Design review of a nanobody against a glutaredoxin family protein

The target was a glutaredoxin family protein from Planctomycetota, or possibly one domain of it.

Target sequence: MNKVTFFTKDCCPLCESAWFVVERLRGRLPFDVEKIDITDPGNRRWYAMYCNDIPVIHLNGREVFRHRVSERRLRELIESAEGGA

The binder was a nanobody (VHH), numbered here sequentially rather than by an antibody scheme.

Starting sequence: QVQLVESGGGLVQPGGSLRLSCAASGFTVSTYALAWFRQAPGKEREGVSWLAIIGGIATYVDSVKDRFTISRHNANNTVYLQMNMLKPEDTAIYYCAATDDYGIFFGADDYDYWGQGTQVTVSS

Computed backbone of the complex, before any changes:
């Protein structure tokens, strides 16, 4: 099962819009989603890495987007990972 | 066939206003991400304003914030850029751009469809 990790924080309009894209794809394709709030106390390494770059999206542990998201490109990446198996 | 045709450009004095129109055909403006870009002579094309499909989130480059407003009018399938308090540095060819994607995009390479452009000149 493909896993999408979504790095975000509260009060981030771009993150809210990007989350809608992930939610739309989840309704059409099977994949797991983990949402990480980079401001949570246990996430200091993520905050240091991404605080100026959210939203950030990983697919299967690899970064595929930062600052932005493409529904078409993310769909293609997920489908390619499924077909590659 | 997707087509975008800009209009409404012209010559205006500093402090003046213009409204640019981008008439769309071959798609419904409510289902595309939309943007305005501009290019001054000898410079790279730069983003001016972006309108996401989801949530209708409008974003602006800092230099035009509070002066420019992007909007869409679904009944006539048109995108507008209202430009107020125009400055000489706003002089450029303005381009309407669109893509069939529910994403968030700021770069010119993220947009699939482009108009031919309309000239805006702000001069005394």
């Amino acid at each position: 099962m493909n896993k999408v990790t979504f790095f975000t924080k509260d009060c981030c309009p771009l993150c809210e819009s990007a989350w809608f894209v992930v939610e739309r794809l989840r309704g059409r394709l099977p994949f797991d989603v983990e949402k990480i709030d980079i401001t949570d106390p246990g996430n200091r390494r993520w905050y240091a890495m991404y605080c100026n770059d959210i939203p950030v999206i990983h697919l299967n542990g690899r970064e595929v987007f930062r600052h932005r998201v493409s529904e078409r490109r993310l769909r293609e990446l997920i489908e390619s990972a499924e077909g590659g198996a | 066939q997707v087509q975008l045709v800009e209009s409404g450009g012209g010559l205006v004095q500093p402090g003046g206003s213009l409204r640019l129109s981008c008439a769309a055909s071959g798609f419904t403006v409510s289902t595309y991400a939309l943007a305005w870009f501009r290019q001054a002579p000898g410079k790279e094309r730069e983003g001016v304003s972006w309108l996401a499909i989801i949530g209708g989130i409008a974003t602006y480059v800092d230099s035009v914030k509070d002066r420019f407003t992007i909007s869409r009018h679904n009944a006539n399938n048109t995108v507008y850029l209202q430009m107020n308090m125009l400055k000489p540095e706003d002089t450029a060819i303005y381009y309407c751009a669109a893509t069939d994607d529910y994403g968030i995009f700021f770069g010119a390479d993220d947009y699939d469809y482009w108009g031919q452009g309309t000239q805006v000149t702000v001069s005394s």

The site on the target lay between a helical stretch from Pro13 to Arg24 and a loop from His67 to Ser70, which led into a charged helix carrying Glu71, Arg72 and Arg73. The starting nanobody met it mainly through CDR3, with CDR2 resting against target Phe20. All structures and effects on binding were computed, and none was measured.

The first round combined G103P and F105I in CDR3, and predicted binding worsened. Gly103 had grazed target Val21 and Val69 to Glu71, while Phe105 had rested on target Ser70. The variant could not be placed reliably. Proline may have distorted the loop, but the two changes could not be separated.

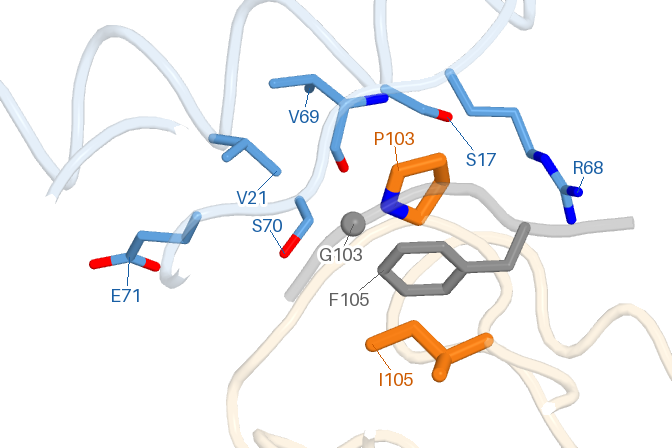
G103P and F105I near target Val21, Val69 and Ser70, with old side chains in gray, new ones in orange and target residues in blue. Dashes in these pictures mark polar contacts in a single prediction; only those that persist from model to model count as bonds in the text.

The I104P variant, also made from the starting design, was predicted to be impaired. Ile104 had lain against target Leu14, Ser17 and Ala18 and shared a backbone hydrogen bond with Val69. No dependable pose emerged. Proline lacks an amide hydrogen and restricts the backbone, so it probably disrupted that pairing.

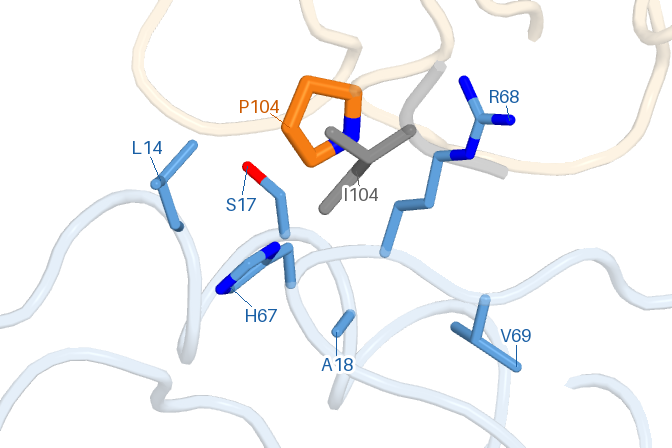
I104P beside target Leu14, Ser17, Ala18 and Val69.

The expected effect of G107P, further along CDR3, was stronger binding. Glycine had made no lasting contact, whereas proline leaned on target Arg68. Binder Phe105 shifted from target Ser70 to His67 and Arg68, and binder Phe106 took over at Ser70. Here proline's rigidity may have steadied a useful loop shape. This variant became the parent.

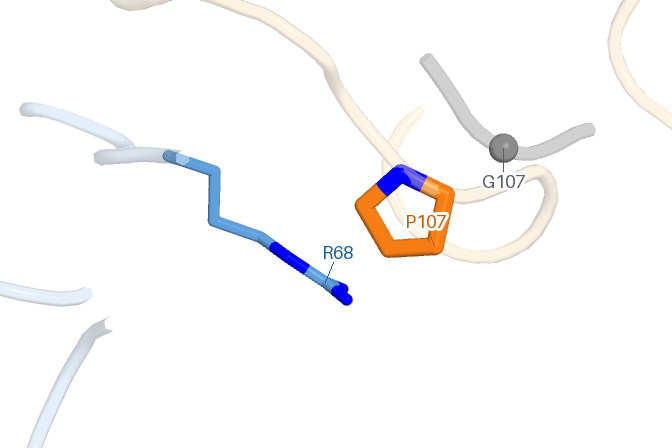
G107P beside target Arg68.

With P107W, modelled binding worsened. Proline's contact with target Arg68 gave way to an uncertain complex, suggesting that a compact, constraining ring mattered more than added surface. Pro107 stayed.

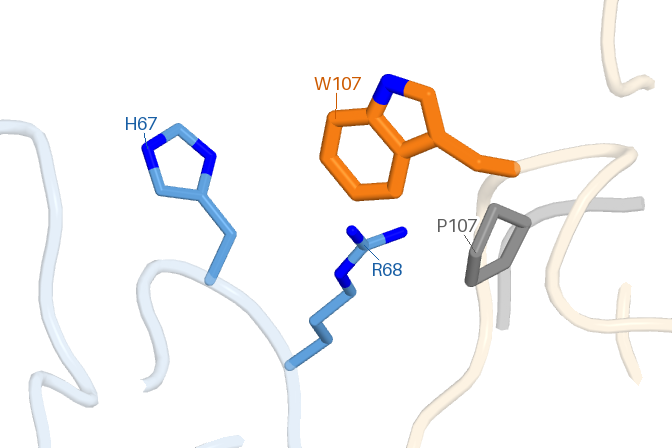
P107W near target His67 and Arg68.

The I104F variant was greatly improved in predicted binding. In the parent, Ile104 had touched target Leu14 and Arg68. Phenylalanine kept those contacts and the backbone bond to Val69, and also pressed against target Ser17, Ala18, Pro55 and Val69. The ring apparently filled a largely nonpolar hollow between helix and loop. Binder Ile57 also gained contact with target Pro13 and Leu14. The change was carried forward.

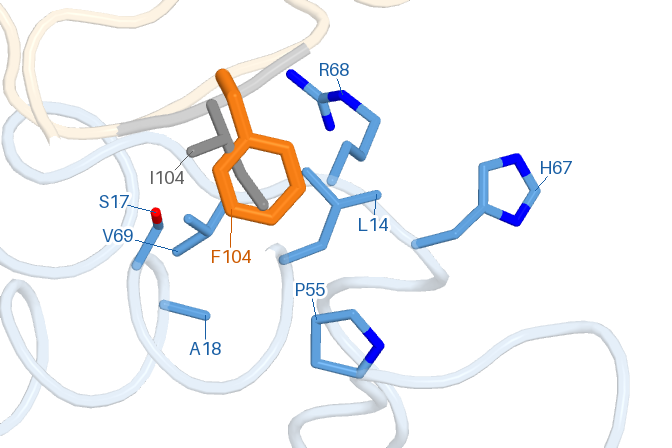
I104F among target Leu14, Ser17, Ala18, Pro55, Arg68 and Val69.

The computed effect of D101E with F104I was much weaker binding. In CDR3, Asp101 had hydrogen bonded to target Ser70 and the backbone of Glu71 and Arg72, as aspartate often does at the start of a helix. The variant had no reliable pose. Undoing the previous round's gain could have been enough, so the cost of the longer glutamate remained unknown.

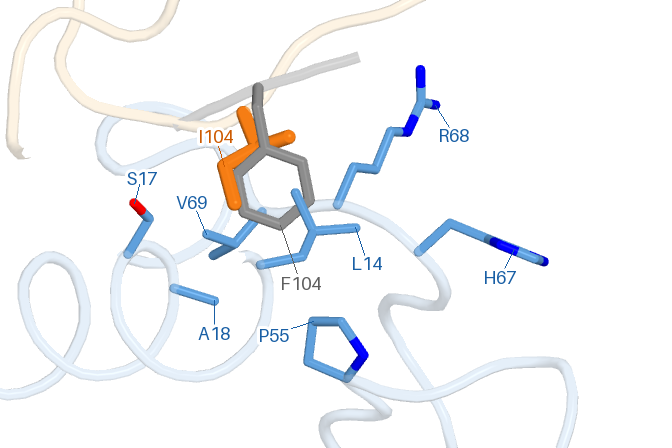
F104I among target Leu14, Ala18, Pro55 and Val69.

With A33S in CDR1 and I54Y in CDR2, predicted binding improved. Neither residue at position 33 held a steady contact, and Tyr54 lay on target Ser17 and Phe20 as isoleucine had. Elsewhere, binder Tyr102 gained packing and a backbone hydrogen bond with target Glu71, binder Asp101 moved its packing from Glu71 to Arg72, and binder Ile57 left target Pro13 and Leu14. The interface may have settled differently, but neither change could be credited alone. Both entered the parent.

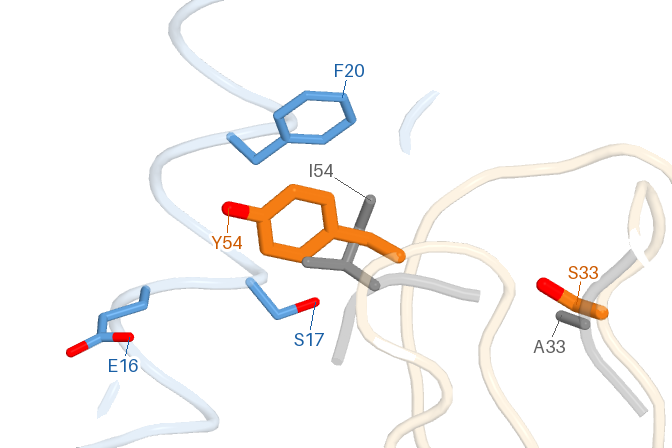
I54Y and A33S, with target Glu16, Ser17 and Phe20.

The variant carrying Y54S and G103V was predicted to be severely impaired. Tyr54 had covered target Ser17 and Phe20, and Gly103 had just brushed target Val21 and Val69. No trustworthy pose remained. Serine removed a ring and valine added bulk where room was probably scarce, and either could have been responsible.

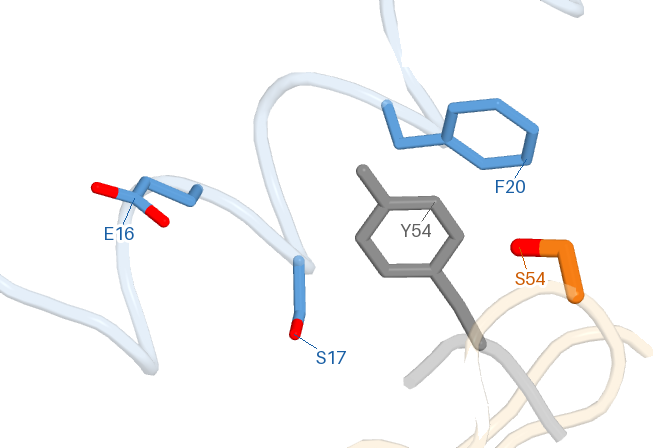
Y54S beside target Glu16, Ser17 and Phe20.

The expected effect of Y102D in CDR3 was far weaker binding. Tyrosine had spanned target Phe20, Arg24 and Glu71. Aspartate kept the backbone bond to Glu71 and formed a salt bridge with Arg24, but lost Phe20 and brought its negative charge close to Glu71. Neighbouring contacts shifted too, with binder Tyr54 exchanging target Ser17 for Arg24. The salt bridge apparently could not offset the lost ring and the repulsion.

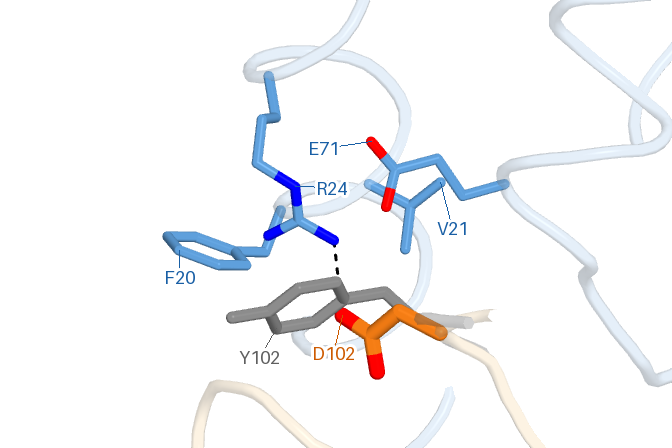
Y102D among target Phe20, Val21, Arg24 and Glu71.

With T59I in CDR2 and F106I in CDR3, modelled binding worsened. Ile59 sat against target Leu14, which threonine had only skimmed. Ile106, however, scarcely reached target Val69, whereas phenylalanine had covered Val69 and Ser70. Binder Tyr102 also lost its packing and backbone bond with target Glu71. The CDR3 losses plausibly outweighed the CDR2 gain, and neither change was kept.

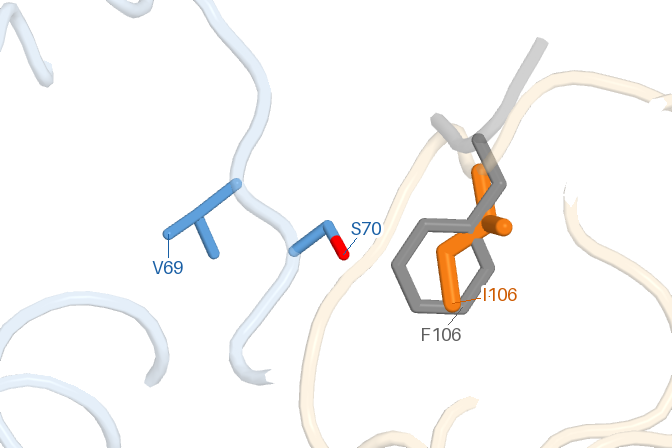
F106I beside target Val69 and Ser70.

The F106K variant was strongly impaired in predicted binding. It could not be positioned with confidence. A flexible, charged chain was presumably a poor substitute for the ring against target Val69 and Ser70, especially near several target arginines.

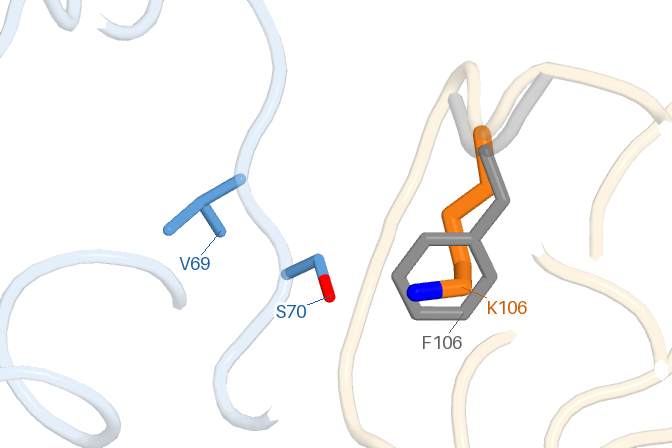
F106K laid onto the parent's pose, beside target Val69 and Ser70.

With F105V, binding was expected to be neither appreciably stronger nor weaker. Valine retained the contact with target Arg68 and gave up His67, suggesting that the ring's extra reach added little. The parent kept Phe105.

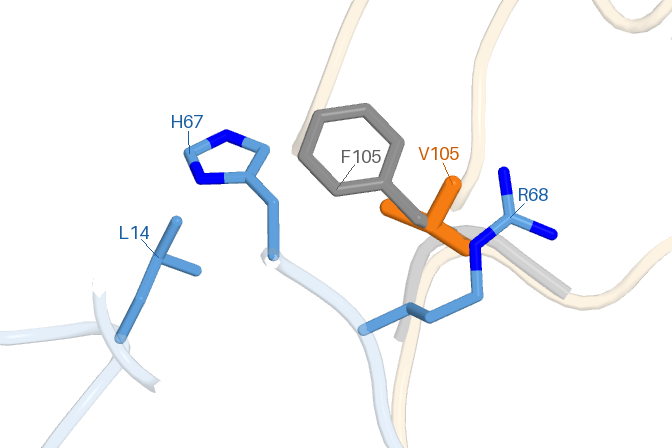
F105V near target Leu14, His67 and Arg68.

Predicted binding with F106W worsened sharply. Tryptophan preserved aromatic character but yielded no dependable pose. Together with the isoleucine and lysine results, this suggested that the space by target Val69 and Ser70 suited a nonpolar ring of phenylalanine's size.

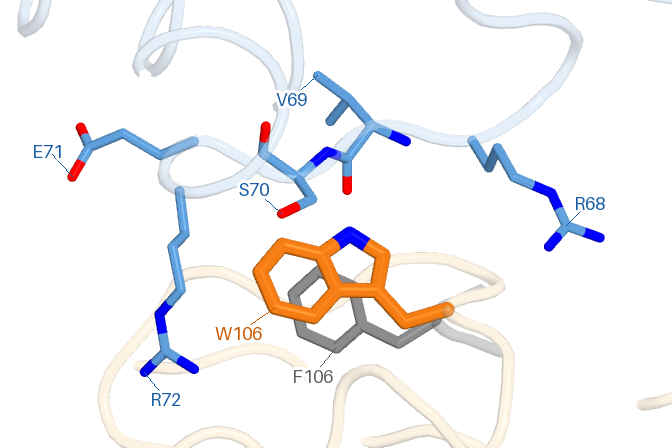
F106W laid onto the parent's pose, near target Arg68 to Arg72.

The variant with F104E and F105L was computed to be greatly impaired. Phe104 had filled the hollow and Phe105 had lain along target His67 and Arg68, but their replacements could not be placed reliably. Burying a charge at 104 seemed the likelier cause, since 105 had tolerated valine, although neither change was tested alone.

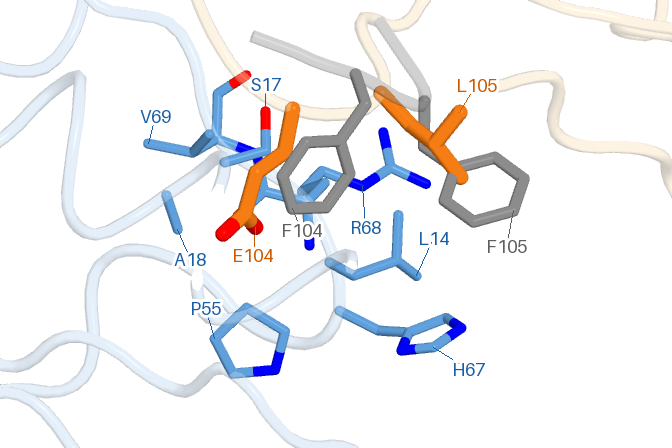
F104E and F105L laid onto the parent's pose, near target Leu14, Pro55, His67, Arg68 and Val69.

The predicted effect of Y54S with T99E was much weaker binding. Tyr54 had rested on target Ser17 and Phe20, and Thr99 in CDR3 had hydrogen bonded to target Arg72. The pose became too uncertain to show whether glutamate could pair with that arginine. Y54S had now featured in two large losses, though never by itself.

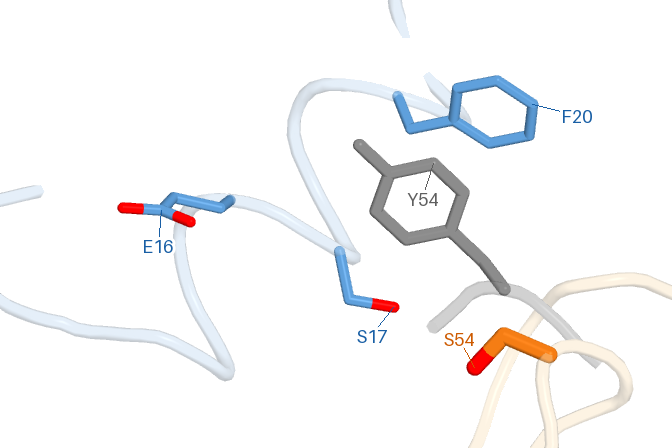
Y54S laid onto the parent's pose, beside target Glu16, Ser17 and Phe20.

With F106R and D112Q, both in CDR3, modelled binding fell steeply. The changes removed the ring on target Val69 and Ser70 and the acid that had formed a salt bridge with target Arg72, and no reliable complex emerged. Both made the binder more positive, which probably suited this arginine-rich surface poorly.

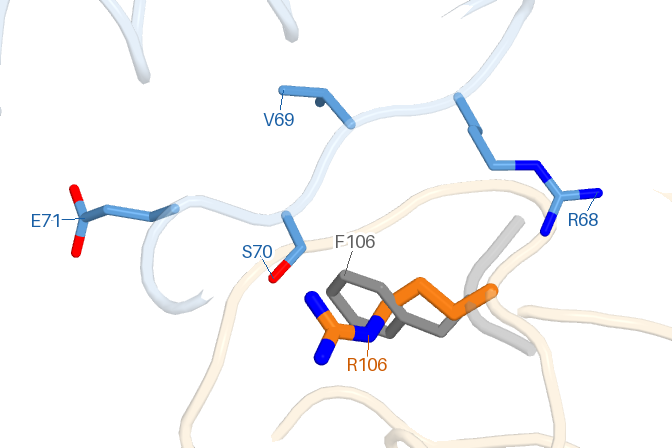
F106R laid onto the parent's pose, near target Arg68, Val69, Ser70 and Glu71.

The variant with T99V and Y111F, both in CDR3, was improved in predicted binding. Thr99's hydrogen bond to target Arg72 became a glancing touch from valine, and position 111 had no steady target contact before or after. Each change removed a hydroxyl, but the contacts did not explain the gain. Both were kept.

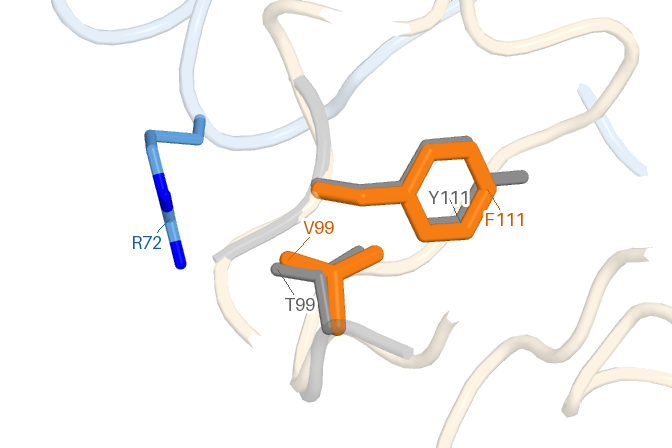
T99V and Y111F, with target Arg72.

That variant was the best design overall. It carried A33S, I54Y, T99V, I104F, G107P and Y111F, had a confidently modelled interface, and was predicted to bind far better than the start.

Final sequence: QVQLVESGGGLVQPGGSLRLSCAASGFTVSTYSLAWFRQAPGKEREGVSWLAIYGGIATYVDSVKDRFTISRHNANNTVYLQMNMLKPEDTAIYYCAAVDDYGFFFPADDFDYWGQGTQVTVSS

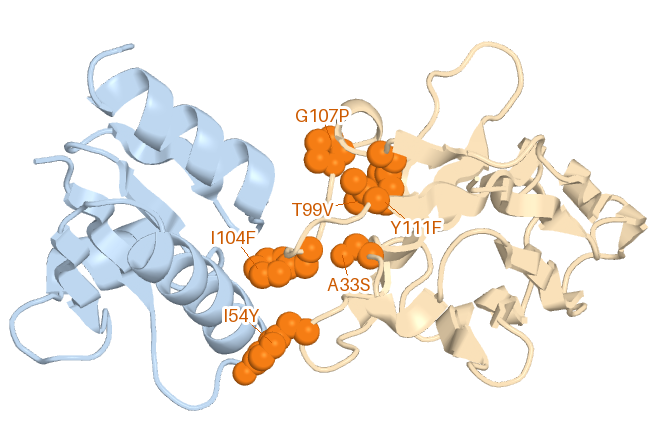
The final complex, with the target in pale blue, the binder in pale orange and side chains that differ from the start as orange spheres.

The predictions favored a binder anchored by Phe104 between target Leu14, Ala18, Pro55 and Val69, with its backbone paired to Val69. Around that anchor they favored phenylalanine at 106 on target Ser70, proline at 107 on Arg68, and tyrosine at 102 across Phe20, Arg24 and Glu71. With support only from paired changes, they also favored a large side chain at 54 against target Phe20, Asp101 at the start of the target's charged helix, and Asp112 opposite Arg72. Binder Asp110 formed salt bridges with target Arg68 and Arg73 but was never varied, while position 105 tolerated valine. The predictions argued against proline and probably charge at 104, aspartate at 102, tryptophan at 107, and charge or extra bulk at 106.